Designing a nanobody against a DUF86 domain-containing protein

The target is a DUF86 domain-containing protein from Poribacteria bacterium: MPKKRKDVDYLEDIQEALCNIIEYIEGLTYEKFVLDKKTKDAVVHNLEIIGEAVKALSNNIRNEYSYVPWKKLAGVRDRLIHSYFDINYEIVWNIIKNELPRLLDQIREILVALKH

The starting nanobody, numbered sequentially along its chain: QVQLVESGGGPVEAGGSLRLSCAASGRTFSTADMAWFRQAPGKEREFLSVLWSGSGTASIADSVKGRFTMSRDPAKITVYLQMNGLKPEDTAVYYCAARVDFGLGEYERPGEYSDWGQGTQVTVSS

This is the structural model for those sequences.
Amino acid sequence: MPKKRKDVDYLEDIQEALCNIIEYIEGLTYEKFVLDKKTKDAVVHNLEIIGEAVKALSNNIRNEYSYVPWKKLAGVRDRLIHSYFDINYEIVWNIIKNELPRLLDQIREILVALKH
Amino acid sequence: QVQLVESGGGPVEAGGSLRLSCAASGRTFSTADMAWFRQAPGKEREFLSVLWSGSGTASIADSVKGRFTMSRDPAKITVYLQMNGLKPEDTAVYYCAARVDFGLGEYERPGEYSDWGQGTQVTVSS
Repeated sequence: MPKKRKDVDYLEDIQEALCNIIEYIEGLTYEKFVLDKKTKDAVVHNLEIIGEAVKALSNNIRNEYSYVPWKKLAGVRDRLIHSYFDINYEIVWNIIKNELPRLLDQIREILVALKH
Repeated sequence: QVQLVESGGGPVEAGGSLRLSCAASGRTFSTADMAWFRQAPGKEREFLSVLWSGSGTASIADSVKGRFTMSRDPAKITVYLQMNGLKPEDTAVYYCAARVDFGLGEYERPGEYSDWGQGTQVTVSS
């Protein structure tokens, strides 16, 4: 039988995706980021992973850690990328730089709590 | 409940400078993203800047980059918009806005902000 995935597994997926995004842009300027198609595509892919992993979380996790914006995270790709042809990479860049590090810290704290 | 009060608006000649202030009350100042918008007559509210609570840095709209800067006094509950090189097209009501949760979205949209000041009029004469 396939291994059943648990909330901890989805939280680890979220943590990894956040880490990937922050690492991919580390040391870049915005100007270099907008010219780097591979990095931009990788960022979008990891935003999709975050959204799908959050949708798979139990209501128990969402309720216990309600200070995390689970609803916004579940839709994070669509919130940042409104159309296939019209991605505003300046908005994406500023969210990564200014919001994702704090979210990563929150996810790490939850994972520590759950492993006790 | 956050209350926001703008000040520092008024008449100014083209090429002049103004410094707008936004005093915030309530427990959310240190954890809120603070933004400036403006609304010229007959137009929708236009995003000018956001000061990010997480990083402590500001993002400035391209239309005013190089002329406007946003800052915060960490010892006080006040954010500022410094406006230099003012032009008649800068005439508008200027609004301070706040959001206390992660936005994870279009921070340039007025709908992303839950708390608003009453606005202060800036009038730039030629």

All structures and binding effects here are computational predictions, not experimental measurements.

The G103N variant shows far poorer predicted binding than the starting design, our first template. Gly103, in the binder's CDR3, uses its backbone to hydrogen-bond with target Arg79 and Glu99. With asparagine there, the binder cannot be placed reliably. Glycine allows backbone shapes that are costly for most residues, so in this setting the loop may struggle to accommodate a side chain.

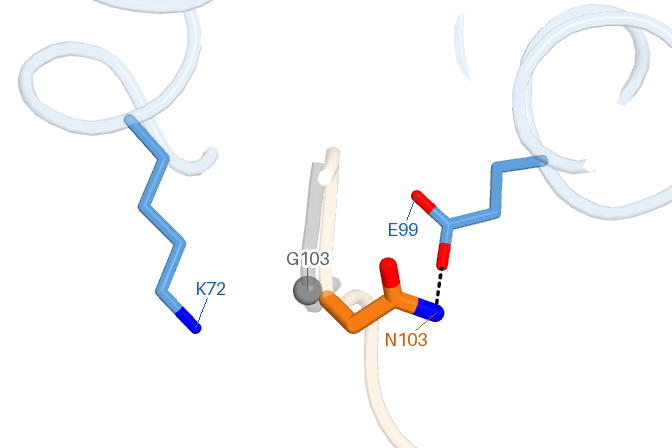
G103N near target Lys72 and Glu99, with the old side chain in gray, the new one in orange and target residues in blue. These views use one predicted model apiece and draw its polar contacts as dashes; the discussion ignores those that don't recur across predictions.

The R99L, G105R variant's predicted grip is much looser than the template's. In CDR3, Arg99 forms a salt bridge with target Glu99, while Gly105 lies lightly against target Arg79, Leu80, Ile91 and Ile95. Leucine cannot keep the salt bridge, and arginine brings bulk and charge to a largely nonpolar spot. No dependable complex emerges, and either change could be responsible.

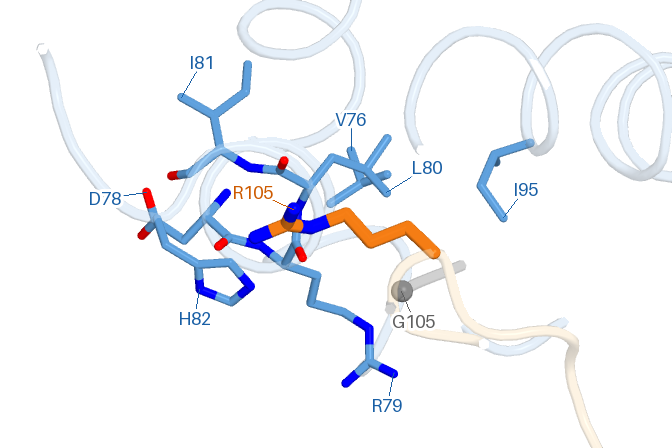
G105R laid onto the earlier pose, with target residues including Arg79, Leu80 and Ile95.

For the E108R variant, predicted binding is stronger than the template's. Glu108 of CDR3 sits near another negative charge, target Glu90. Arginine removes that pairing and rests against target Ile91. The gain probably reflects less repulsion together with packing by arginine's long hydrocarbon stem. This variant becomes the template.

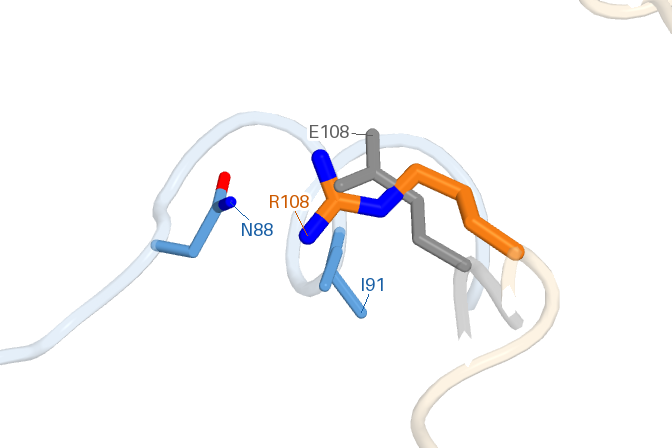
E108R with target Asn88 and Ile91.

Once W52H is made, the binder is expected to grip much more loosely than the template. Trp52 in CDR2 covers target Ile95, Asn98 and Glu99. The smaller histidine keeps only Asn98, to which it also hydrogen-bonds. Meanwhile, binder Ser55 loses its packing against Asn98 and Thr57 its hydrogen bond to it. The broad tryptophan ring seems both to bury surface and to position its neighbors, and the new hydrogen bond does not compensate.

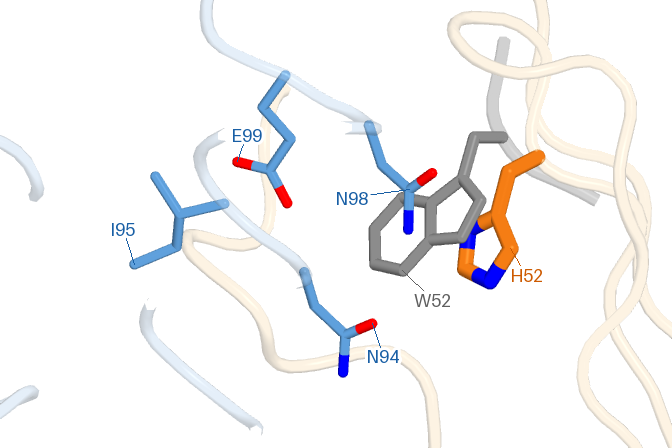
W52H with target Asn94, Ile95, Asn98 and Glu99.

If S55Q and E106V are tested together, the variant should come out far behind the template. Ser55 in CDR2 nestles against target Asn98 and hydrogen-bonds to it, and Glu106 in CDR3 leans on target Ile91. Glutamine may be too long for the serine's bond, and branched valine may reshape CDR3. The variant's placement is too uncertain to tell which matters.

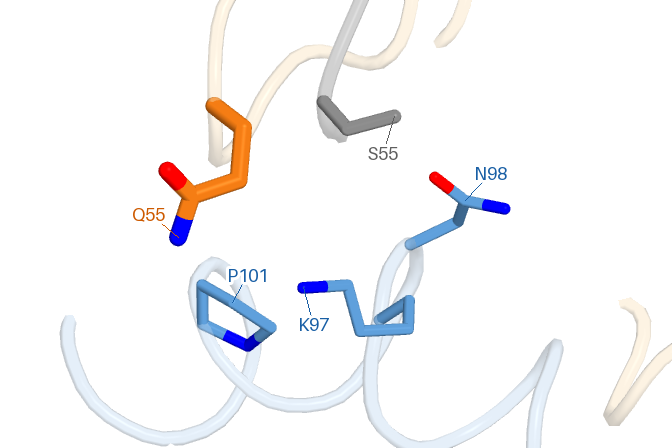
S55Q with target Lys97, Asn98 and Pro101.

With T57E, the binder is predicted to bind about as well as the template. Thr57 in CDR2 hydrogen-bonds to target Asn98, whereas glutamate only brushes it. This particular bond appears dispensable, perhaps because water can satisfy the same groups. The template keeps threonine.

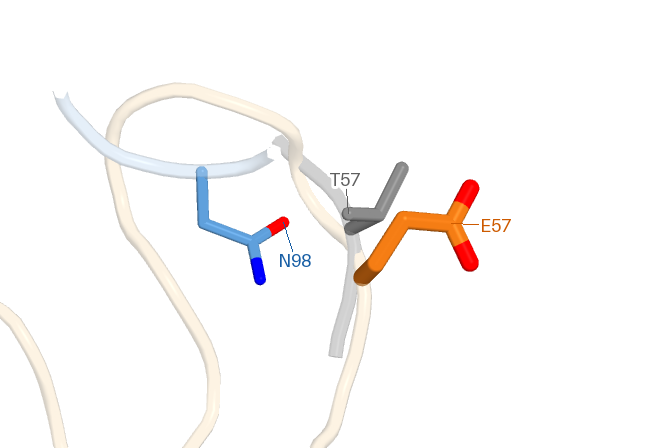
T57E with target Asn98.

The L104G, G105R variant shows far poorer predicted binding. Leu104 in CDR3 fits its side chain against target Lys72, Leu73 and Glu99, while its backbone hydrogen-bonds to Arg79 and Glu99. Glycine removes that side chain, and arginine again replaces Gly105 beside target Leu80 and Ile95. The binder finds no well-defined position. Lost packing and crowding are both plausible causes, and this pair cannot separate them.

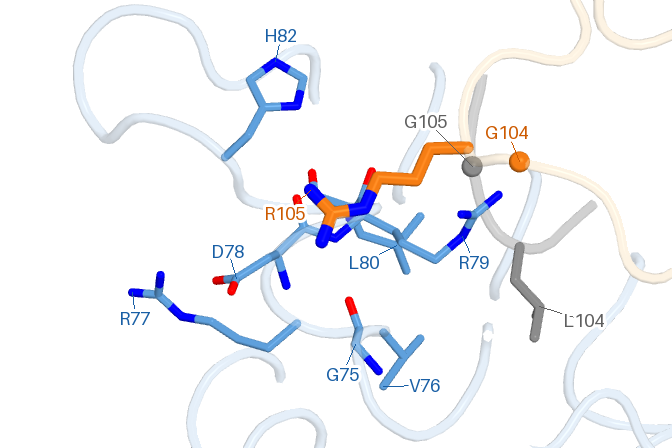
L104G and G105R laid onto the earlier pose, with target residues including Val76, Arg79 and Leu80.

The S55R variant's modelled grip is looser than the template's. Arginine still lies against target Asn98, but the hydrogen bond made by Ser55 is gone. A short hydroxyl side chain seems to suit this distance better than a long one, which would also fit the earlier result with glutamine.

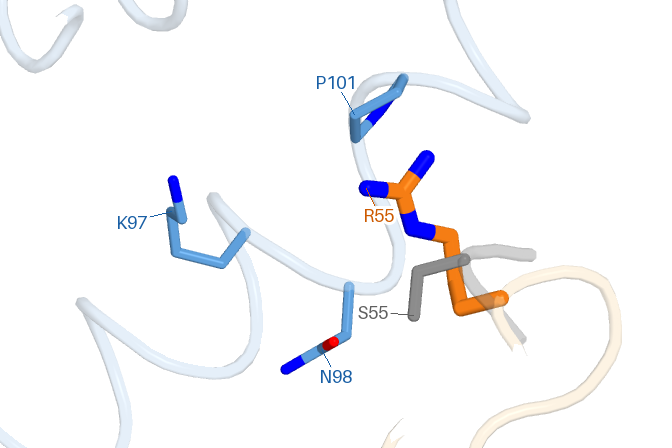
S55R with target Lys97, Asn98 and Pro101.

For the D33N, D101G variant, computed binding is stronger than the template's. Asp33 in CDR1 places a negative charge near target Glu99. Asparagine is similar in shape but neutral, and touches Glu99 lightly. In CDR3, Asp101 grazes target Lys72, and its replacement glycine grazes Glu99 instead. Less negative charge around Glu99 is a reasonable explanation, although neither change is tested alone. Both enter the template.

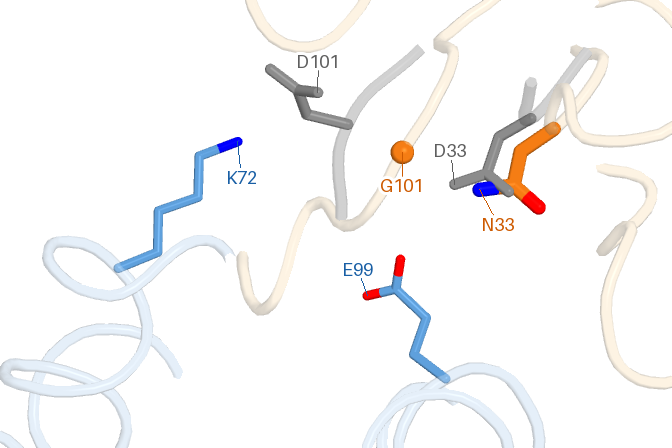
D33N and D101G with target Lys72 and Glu99.

Once G103N is made in this new template, the binder is predicted to grip far more loosely. The backbone hydrogen bonds from Gly103 to target Arg79 and Glu99 give way to glancing contacts with Lys72, Ile91 and Ile95. Binder Phe102 also loses its backbone bond to Lys72, and Leu104 loses those to Arg79 and Glu99. Notice how one change can unseat a whole stretch of loop.

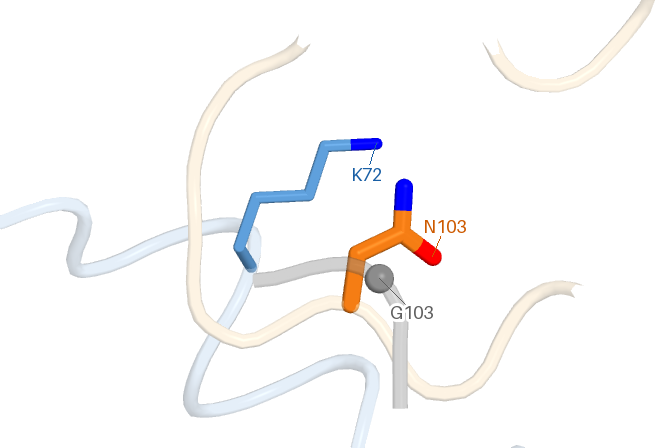
G103N near target Lys72, with the old binder laid onto the new pose.

If S59L is tested, it should come out far behind the template. Ser59 in CDR2 hydrogen-bonds to target Asn94. Leucine has no hydroxyl and is considerably larger, and the prediction no longer settles on a binding position. A greasy side chain probably fits poorly against this polar part of the helix.

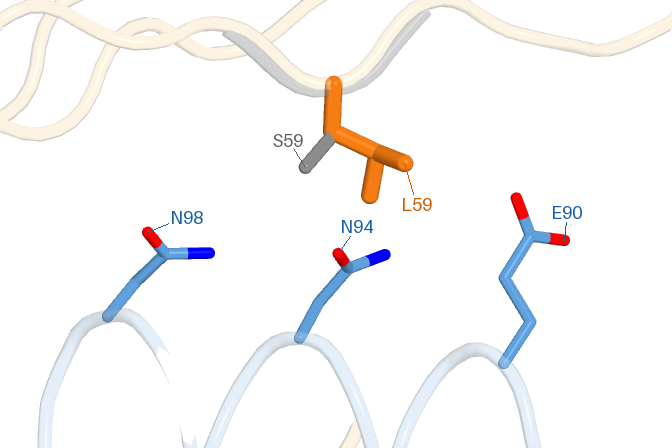
S59L laid onto the earlier pose, with target Glu90, Asn94 and Asn98.

With G103N and Y107F, the binder is expected to bind much worse. Asn103 only skims target Arg79, Ile91 and Ile95, and the backbone bonds at binder positions 102 to 104 disappear again. Tyr107 in CDR3 contacts target Ile91 and Asn94 and hydrogen-bonds to the latter. Phenylalanine, lacking the hydroxyl, keeps only Ile91, while binder Trp52 gains contact with Asn94. Since G103N alone already causes a large predicted loss, the cost of Y107F is unclear.

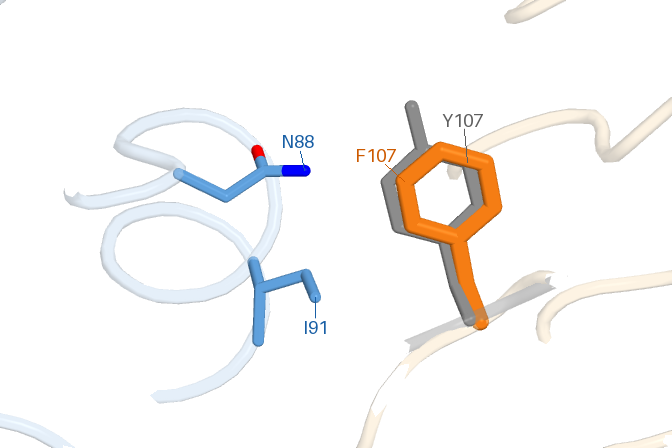
Y107F near target Asn88 and Ile91, with the old binder laid onto the new pose.

The S53R variant shows far poorer predicted binding. Ser53 in CDR2 is only just in contact with target Arg102 in this template. Arginine would put a large positive group beside another, and no trustworthy complex is obtained. Repulsion or crowding is the likely cause, so even a light contact can restrict what a position accepts.

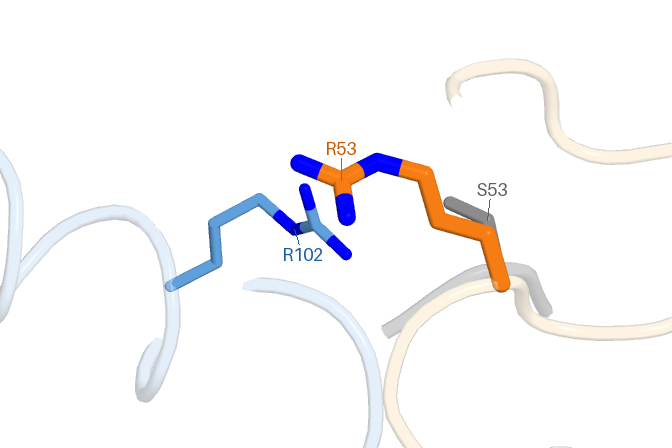
S53R laid onto the earlier pose, with target Arg102.

The G105S variant's predicted grip is much looser than the template's. Gly105 sits close to target Arg79, Leu80, Ile91 and Ile95, and even a small serine there leaves the binder's placement uncertain. The site may have no room for a side chain, or may need glycine's backbone freedom. Either reading also fits both variants carrying G105R.

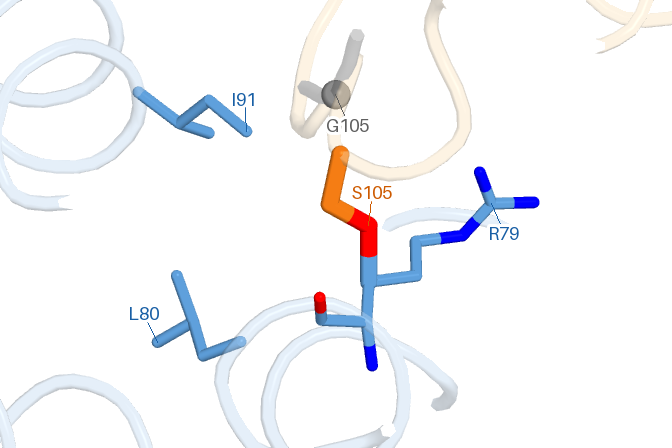
G105S with target Arg79, Leu80 and Ile91.

For the S53R, G103N variant, predicted binding is far weaker than the template's. It puts arginine beside target Arg102 and replaces the glycine whose backbone bonds to target Arg79 and Glu99. Each change is damaging alone in this template, and together they yield no convincing arrangement of the complex.

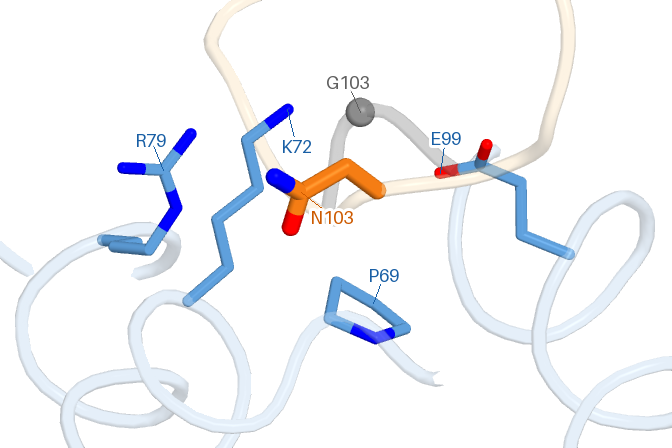
G103N laid onto the earlier pose, with target Pro69, Lys72, Arg79 and Glu99.

Once F29S and G103N are made, the binder is predicted to grip more tightly than the template. Neither phenylalanine nor serine at CDR1 position 29 makes steady contact with the target. Yet Asn103 now keeps the backbone hydrogen bonds to target Arg79 and Glu99 and adds one to Lys72, while the backbone of binder Gly101 gains one to target Arg102. G103N alone is strongly unfavorable in the same template, so F29S makes the difference, although the contacts do not show how. Removing the bulky ring may let the loops settle differently. F29S is never tested alone, so we cannot say whether asparagine itself helps. Both changes are kept.

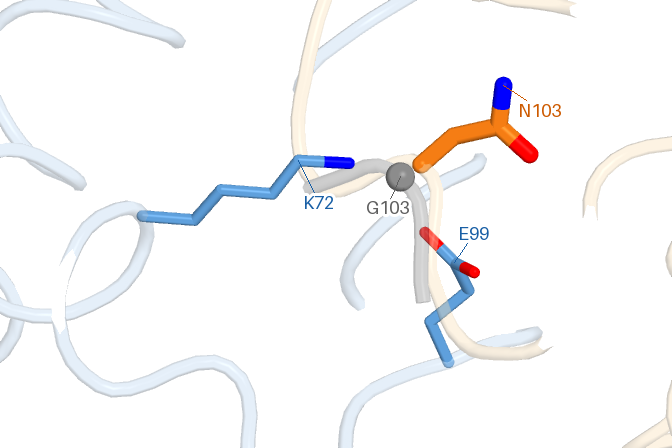
G103N with target Lys72 and Glu99.

This last variant is the best overall. It carries F29S, D33N, D101G, G103N and E108R, has a confidently modelled interface, and is predicted to bind far better than the starting design.

Its sequence is: QVQLVESGGGPVEAGGSLRLSCAASGRTSSTANMAWFRQAPGKEREFLSVLWSGSGTASIADSVKGRFTMSRDPAKITVYLQMNGLKPEDTAVYYCAARVGFNLGEYRRPGEYSDWGQGTQVTVSS

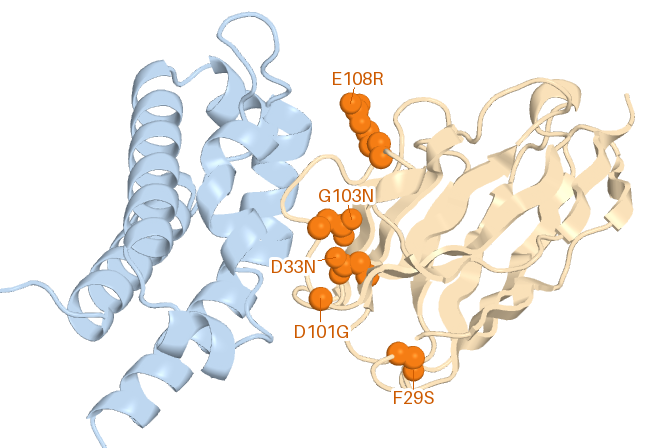
The final complex, with the target in pale blue, the binder in pale orange and side chains that differ from the start as orange spheres.

What does this target want from a binder? The predictions favor a CDR3 whose backbone, from positions 101 to 104, hydrogen-bonds to target Lys72, Arg79, Glu99 and Arg102. Hydrophobic side chains accompany that network in the final model: binder Phe102 against Pro69, Leu103 and neighboring target residues, and Leu104 against Pro69, Lys72 and Leu73. Binder Tyr107 covers target Ile91, Asn94 and Ile95, and Glu112 forms a salt bridge with target Arg79. Position 105 is best left as glycine, and asparagine at 103 is favored only alongside Ser29.

In CDR2, the predictions favor the large ring of Trp52 over target Ile95, Asn98 and Glu99, with small serines at 53, 55 and 59 hydrogen-bonding to target Arg102, Asn98 and Asn94, respectively. Position 57 appears more forgiving. Near the acidic target residues Glu90 and Glu99, they favor removing the binder's negative charges, as with Arg108 and, in combination with Gly101, Asn33, which ends up hydrogen-bonded to Glu99. They disfavor shrinking Trp52, enlarging those serines or Gly105, placing arginine at 53 beside target Arg102, and any change that breaks the backbone bonds of CDR3.